# Editing an antibody against a DUF1805 protein

The surface this antibody Fv covers is a patchwork of loops, strands and helices, rich in charged and polar side chains. It belongs to a DUF1805 domain-containing protein from Bacillota, and the sequence shown may be just one domain. All structures and binding changes here are computed predictions, not laboratory observations.

Target: MVNIQPIKLRNGYVIGVEVNYPKTKLLSIMAPGVGYIMCGVLNINAMDILHGEREIIAARVTGVKNFSDLLNTEVREVTRKAAEIGIKPGMTGQTALEKMLESGGILNETCKKSG

Starting design: VH: QVQLQESGPGLVKPSETLSLTCTVSGGSVSSRYSTWGWIRQPPGKGLEWIGSIYYSGETDYNPSLKSRVTISVDTSKNQFSLKMNSMTAADTAVYYCARRGPLEYPSDPGSSIIVFDYWGQGTLVTVSS VL: QSALTQPPSVSGAPGQRVAISCTGSSANIGIGSYVHWYQQLPRTAPKLLIYGDDQRPSGVPDRFSGSQSGTSASLVITGLQPEDEADYFCQSLPGTGYARVFGTGTKVTVL

Numbering runs sequentially along each chain. Antibody residues are marked heavy or light. Each design is built on and compared with the reference, the best design so far.

## Light S33L + L93P

What follows from leucine in CDR-L1 together with proline in CDR-L3?

Result: The design ranks lower than the start, which remains the reference. Light Ser33 only grazes target Lys88, while light Leu93 rests against target Pro89. The edited antibody has no reliably predicted pose, so its contacts cannot be read, and neither edit can be singled out.

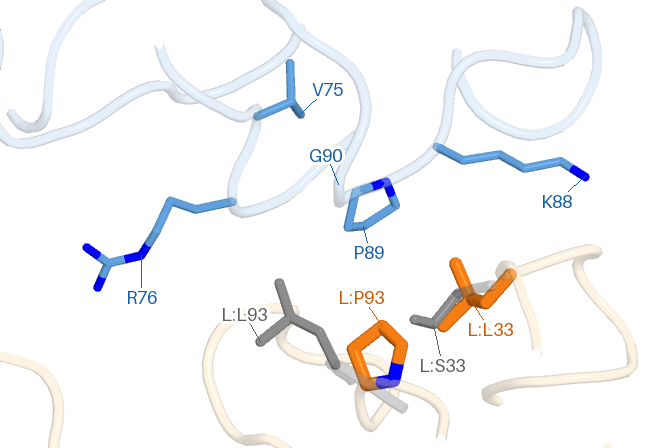
Light S33L + L93P near target Lys88 and Pro89, with old side chains gray, new ones orange and target residues blue. Here and below, any dashes link polar atoms that lie close in one sampled model; some don't hold up in repeat predictions, and the text doesn't count them.

## Heavy R32D

What does reversing a charge in CDR-H1 do?

Result: The design ranks far higher and becomes the reference. Heavy Arg32 forms a salt bridge with target Asp69, whereas Asp32 makes no lasting target contact. Elsewhere, heavy Tyr33 gains a hydrogen bond to target Asp69, heavy Tyr55 packs against target Thr73, and heavy Glu58 pairs with target Arg76. Giving up the bridge may let the neighbouring loops settle better.

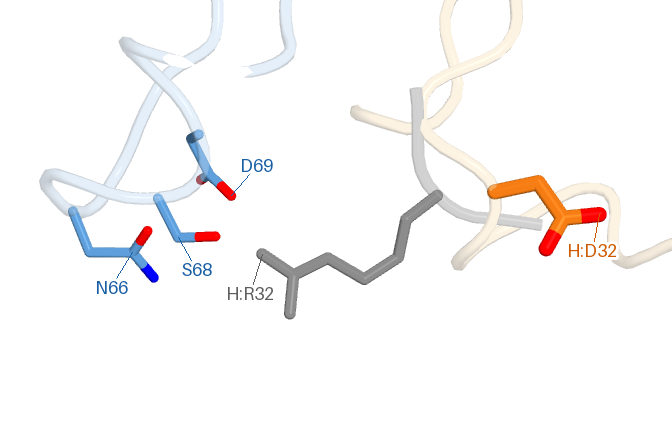
Heavy R32D near target Asn66, Ser68 and Asp69.

## Heavy S112Y + I114Y

How do two new tyrosines in CDR-H3 fare?

Result: A stronger binder is expected, and both edits enter the reference. Heavy Tyr112 keeps serine's backbone hydrogen bonds to target Thr92 and Thr95. Heavy Tyr114 keeps isoleucine's packing on target Glu74 and backbone bond to Gly90, and also reaches target Thr92 and the Asn72 backbone.

Light Gly95 gains a backbone bond to target Val78, although heavy Asp108 loses its bridge to target Arg10 and light Tyr98 its bonds to target Arg60 and Glu77. Broader coverage by a ring may help, but the two edits are not separated here.

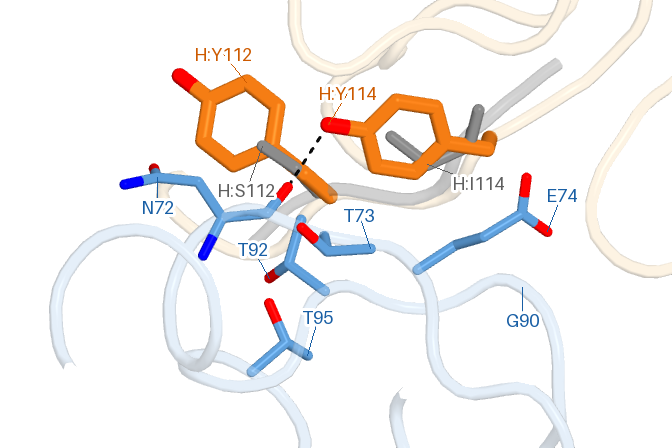
Heavy S112Y + I114Y near target Asn72, Glu74, Gly90, Thr92 and Thr95.

## Heavy S111L

How does leucine compare with serine at this CDR-H3 position?

Result: It ranks lower and is dropped. Heavy Ser111 lightly brushes target Arg10 and Thr95, and leucine packs against Thr95. That added contact does not explain the decline, though a greasy side chain may suit these polar surroundings poorly.

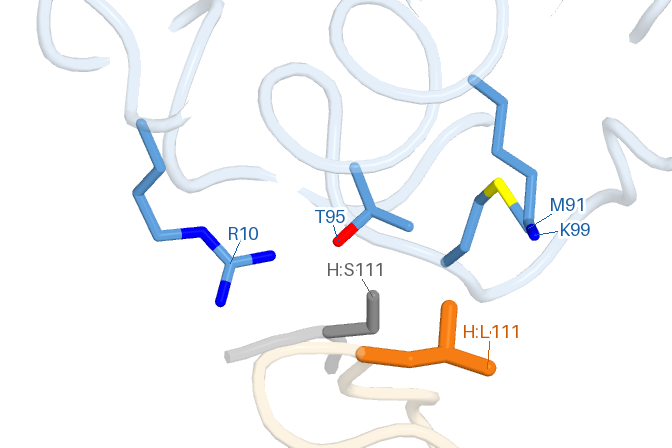
Heavy S111L near target Arg10 and Thr95.

## Heavy S34A

What is the effect of removing a hydroxyl from CDR-H1?

Result: The ranking is about the same, so the reference stays. Neither serine nor alanine at heavy 34 holds a target contact, which probably explains the tolerance. A new salt bridge between heavy Asp108 and target Lys99 brings no evident benefit.

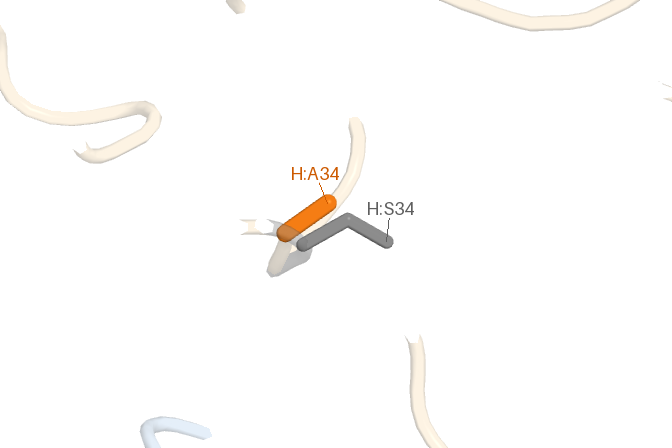
Heavy S34A, with no target residue close enough to draw.

## Heavy Y33N

What happens when a CDR-H1 ring becomes a small amide?

Result: Predicted binding is essentially unchanged, and tyrosine is kept. Heavy Tyr33 hydrogen-bonds to target Asp69 and lies against Asp69 and Asn72. Asparagine bonds to target Asp69 and Thr73 and packs against Asn72 and Thr73. Meanwhile heavy Tyr55 lets go of Thr73, and heavy Tyr54 moves onto it. A smaller polar group seems able to serve this polar patch equally well.

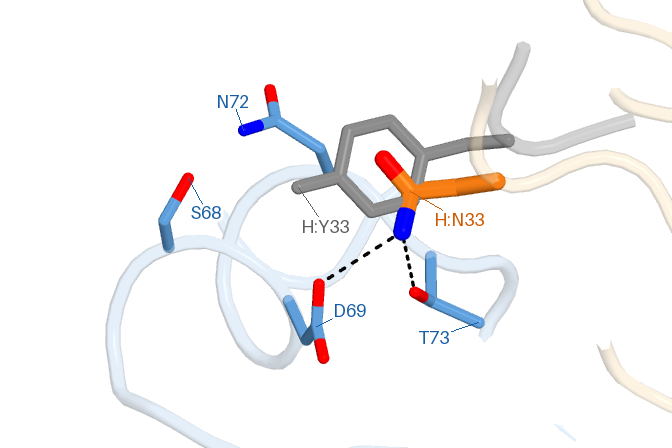
Heavy Y33N near target Asp69, Asn72 and Thr73.

## Heavy Y55R

How does a positive charge fare in CDR-H2?

Result: The design ranks level with the reference and is not adopted. Heavy Tyr55 packs against and hydrogen-bonds to target Thr73. Arginine instead forms a salt bridge with target Asp69, which loses its bond to heavy Tyr33. The exchanges appear to cancel.

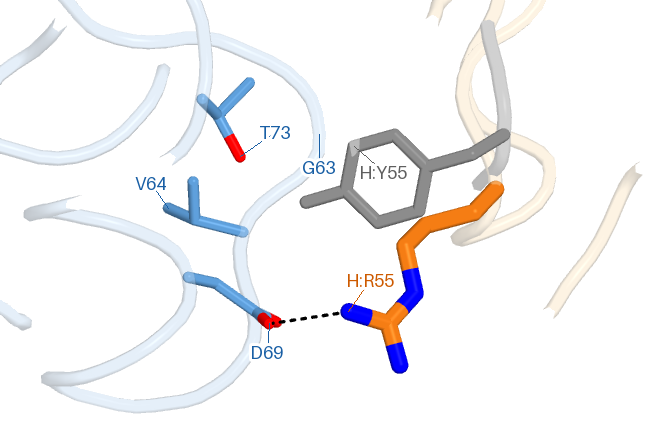
Heavy Y55R near target Asp69 and Thr73.

## Heavy Y112P

What does proline do at this point in CDR-H3?

Result: It ranks higher, giving a new reference. Tyrosine's backbone bonds to target Thr92 and Thr95 give way to proline packing against Thr92. Heavy Tyr54 shifts from target Glu74 to Thr62 and Gly63, while heavy Tyr33 and Glu58 lose bonds to target Asp69 and Thr62, respectively. Proline restricts the backbone and may hold this long loop in a useful shape.

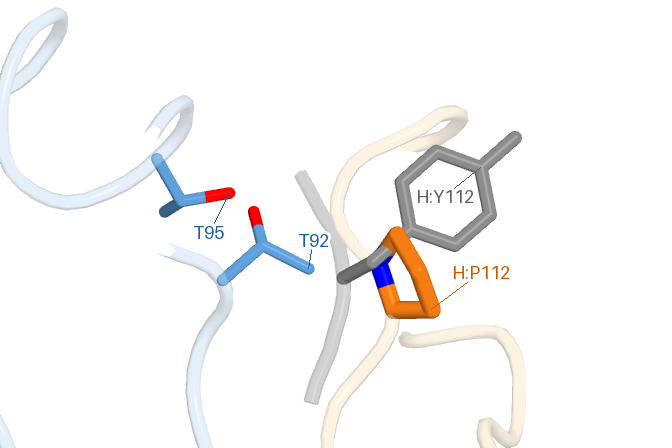
Heavy Y112P near target Thr92 and Thr95.

## Heavy Y114P

And what does proline do two residues further along?

Result: The design is expected to be a much weaker binder and is discarded. Heavy Tyr114 covers target Glu74 and bonds to the backbones of target Asn72 and Gly90. With proline, no pose can be trusted. Proline lacks both the aromatic ring and a backbone NH, and either loss could matter.

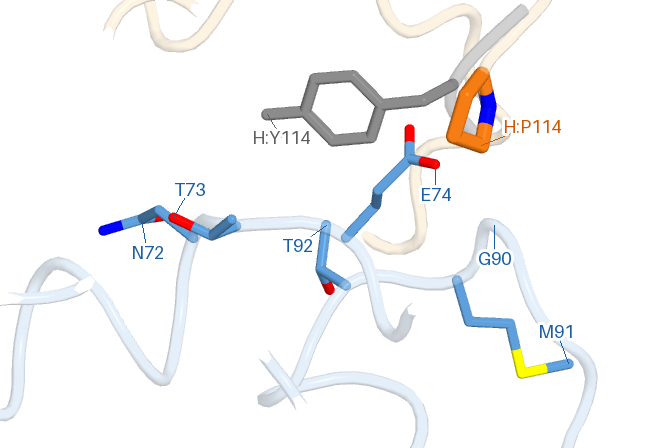
Heavy Y114P near target Asn72, Glu74 and Gly90.

## Heavy Y54H

How does a smaller aromatic ring compare in CDR-H2?

Result: Histidine ranks lower, so tyrosine stays. Heavy Tyr54 hydrogen-bonds to target Thr62 and packs across Thr62, Gly63 and Thr73, whereas histidine just skims Gly63. Heavy Tyr55 also loses contacts with target Gly63 and Asp69, and heavy Thr35 its bond to target Glu74. The shorter ring apparently cannot span the patch.

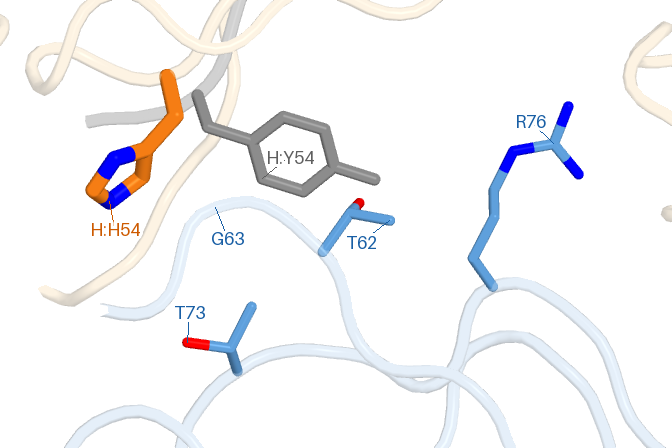
Heavy Y54H near target Thr62, Gly63 and Thr73.

## Heavy Y114N

What comes of putting an amide at this CDR-H3 position?

Result: The design ranks far lower and is set aside. Heavy Asn114 still touches target Glu74 and keeps the backbone bond to Gly90. The bond to target Asn72 disappears, as does that between heavy Tyr54 and target Thr62. Keeping the Gly90 bond is evidently not enough, and a small polar side chain probably leaves the site underfilled.

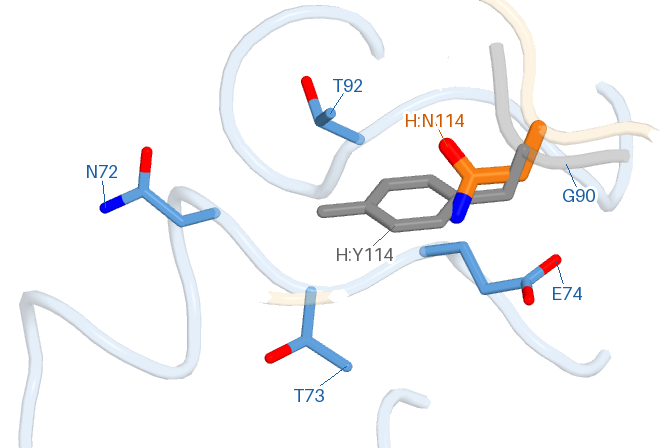
Heavy Y114N near target Asn72, Glu74 and Gly90.

## Heavy Y114F

What if the same position keeps its ring but loses the hydroxyl?

Result: The ranking hardly moves, and tyrosine remains. Heavy Phe114 packs against target Glu74 and Gly90 and keeps the Gly90 backbone bond. Like asparagine, it lacks the bond to target Asn72, yet it pays no clear penalty. This suggests that the ring's bulk matters more than its hydroxyl.

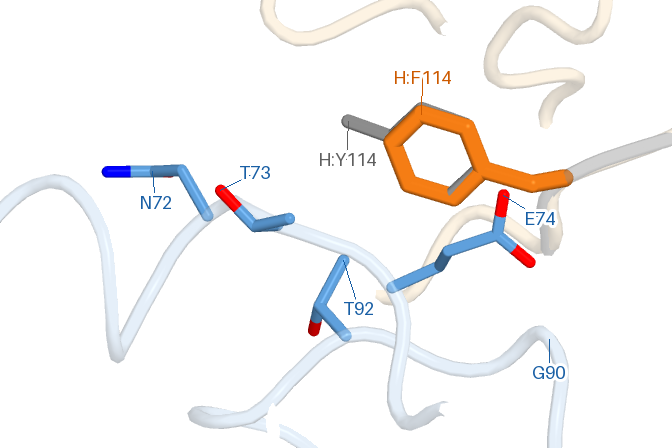
Heavy Y114F near target Asn72, Glu74 and Gly90.

## Heavy Y33E + R100S

How does an acid in CDR-H1 combine with serine in CDR-H3?

Result: Much weaker binding is predicted, and neither edit is kept. Heavy Tyr33 contacts target Ser68, Asp69 and Asn72, but glutamate holds none of them. Heavy Arg100 packs against target Glu74 and forms a salt bridge with it, while serine scarcely reaches it. Heavy Thr35 loses its bond to Glu74 too, and CDR-H2 contacts rearrange. Repulsion from target Asp69 and the lost bridge are both plausible causes.

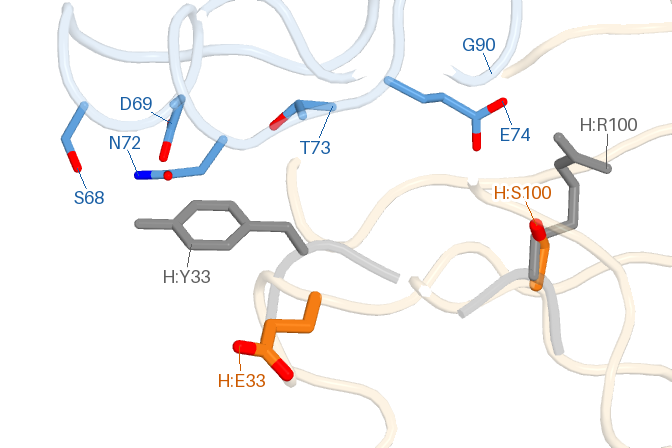
Heavy Y33E + R100S near target Ser68, Asp69, Asn72 and Glu74.

## Heavy Y33L + S56P

What about leucine in CDR-H1 with proline in CDR-H2?

Result: This pair ranks far below the reference, which stands. Heavy Leu33 retains tyrosine's packing against target Asn72 but cannot hydrogen-bond to Ser68 through its side chain. Heavy Pro56 loses serine's bond to the target Gly63 backbone, and heavy Tyr54 and Tyr55 lose bonds to target Thr62 and Gly63. A disturbed CDR-H2 may be responsible, though leucine could share the blame.

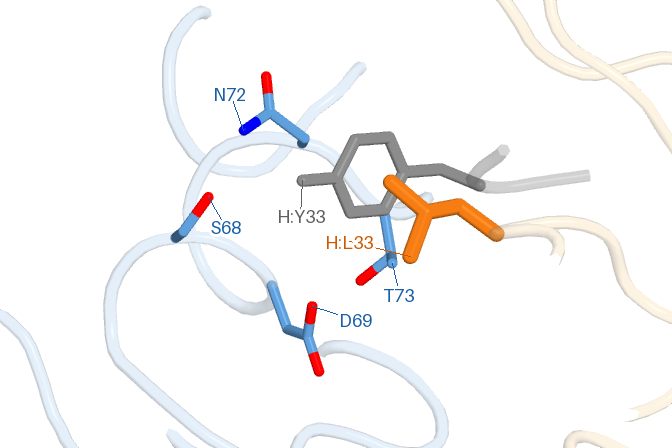
Heavy Y33L near target Ser68, Asp69 and Asn72.

## Light Y98H

How does histidine fare in place of a CDR-L3 tyrosine?

Result: It ranks about equal and is not carried forward. Both residues at light 98 hydrogen-bond to target Arg76 through their own backbone, which likely explains why the swap matters little.

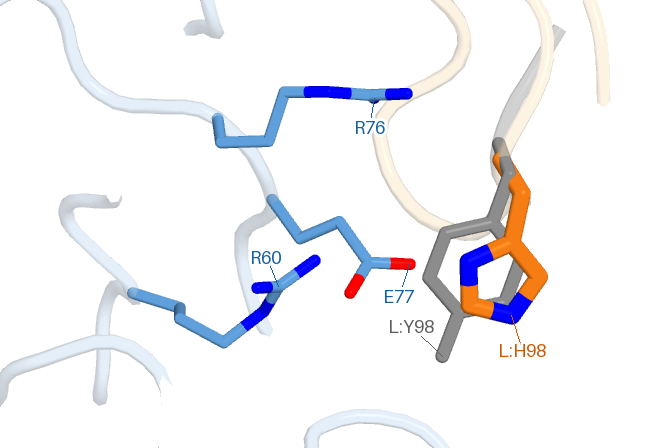
Light Y98H near target Arg60, Arg76 and Glu77.

## Light R100W

What follows when a CDR-L3 charge becomes a large ring?

Result: No real change in binding is expected, so arginine stays. Light Arg100 bridges to target Glu74 but also sits near the like-charged target Arg76. Tryptophan makes only glancing contact with target Glu74 and Pro89, so removing the repulsion may offset losing the attraction. Heavy Ser111 gains a bond to target Thr95, while heavy Thr35 loses its bond to Glu74.

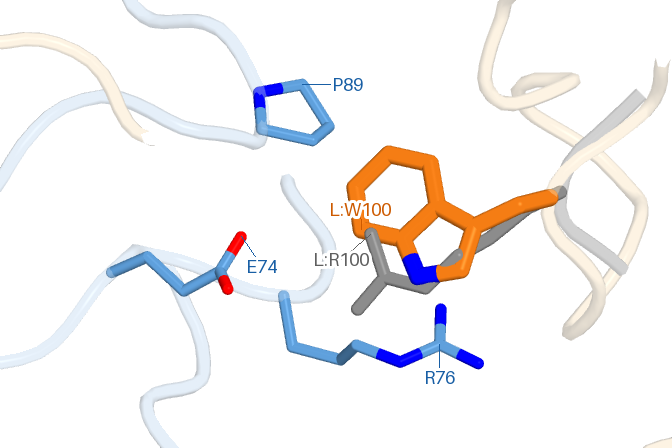
Light R100W near target Glu74, Arg76 and Pro89.

## Heavy S56Y + R100Y

How do tyrosines in both CDR-H2 and CDR-H3 fare?

Result: The design ranks far lower, leaving the reference unchanged. Heavy Tyr56 trades serine's bond to the target Gly63 backbone for contacts with Thr62 and Gly63, and heavy Tyr54 moves from Thr62 to target Arg76. Heavy Tyr100 still packs against target Glu74 but cannot form arginine's salt bridge, and heavy Thr35 loses its bond there. Either the displaced Tyr54 or the unpaired charge could account for the fall.

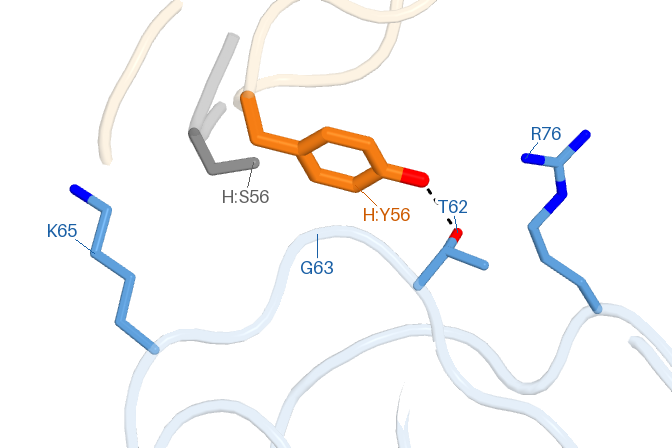
Heavy S56Y near target Thr62, Gly63 and Arg76.

## The final design and what the target wants

The best design carries heavy R32D + S112P + I114Y, with position 112 reached by way of tyrosine. It ranks far higher than the start, and its interface is predicted with confidence.

Final design: VH: QVQLQESGPGLVKPSETLSLTCTVSGGSVSSDYSTWGWIRQPPGKGLEWIGSIYYSGETDYNPSLKSRVTISVDTSKNQFSLKMNSMTAADTAVYYCARRGPLEYPSDPGSPIYVFDYWGQGTLVTVSS VL: QSALTQPPSVSGAPGQRVAISCTGSSANIGIGSYVHWYQQLPRTAPKLLIYGDDQRPSGVPDRFSGSQSGTSASLVITGLQPEDEADYFCQSLPGTGYARVFGTGTKVTVL

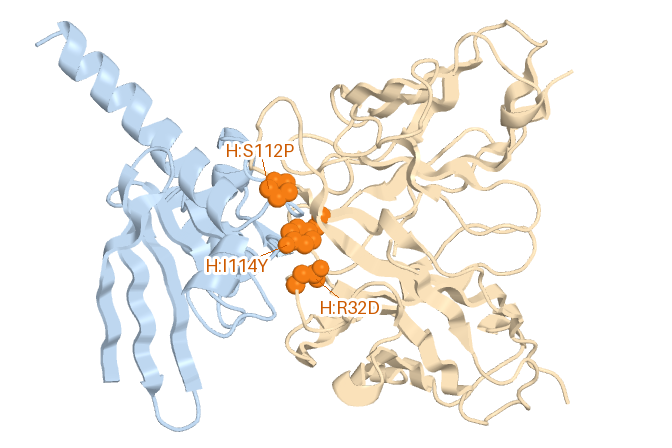
The final complex, with the target pale blue, the binder pale orange and side chains that differ from the start as orange spheres.

The predictions favor a large aromatic residue, tyrosine or phenylalanine, at heavy 114, covering target Glu74 and bonding through its backbone to Gly90. They prefer proline to tyrosine at heavy 112 against target Thr92, and tyrosine at heavy 54 across target Thr62, Gly63 and Thr73. At heavy 32, aspartate is strongly preferred to arginine despite making no steady contact.

Heavy Arg100, paired with target Glu74, and heavy Ser56, bonded to target Gly63, look worth keeping, although they are only ever changed alongside other edits. The same caution applies to light Leu93 against target Pro89. The salt bridges from heavy Asp60 to target Arg76 and from light Asp53 to target Lys88 persist but are untested.

There is room for asparagine at heavy 33, alanine at heavy 34, arginine at heavy 55, histidine at light 98 and tryptophan at light 100, each taken singly. The predictions argue against proline or asparagine at heavy 114, histidine at heavy 54 and leucine at heavy 111, and against assuming that an extra salt bridge will improve a design.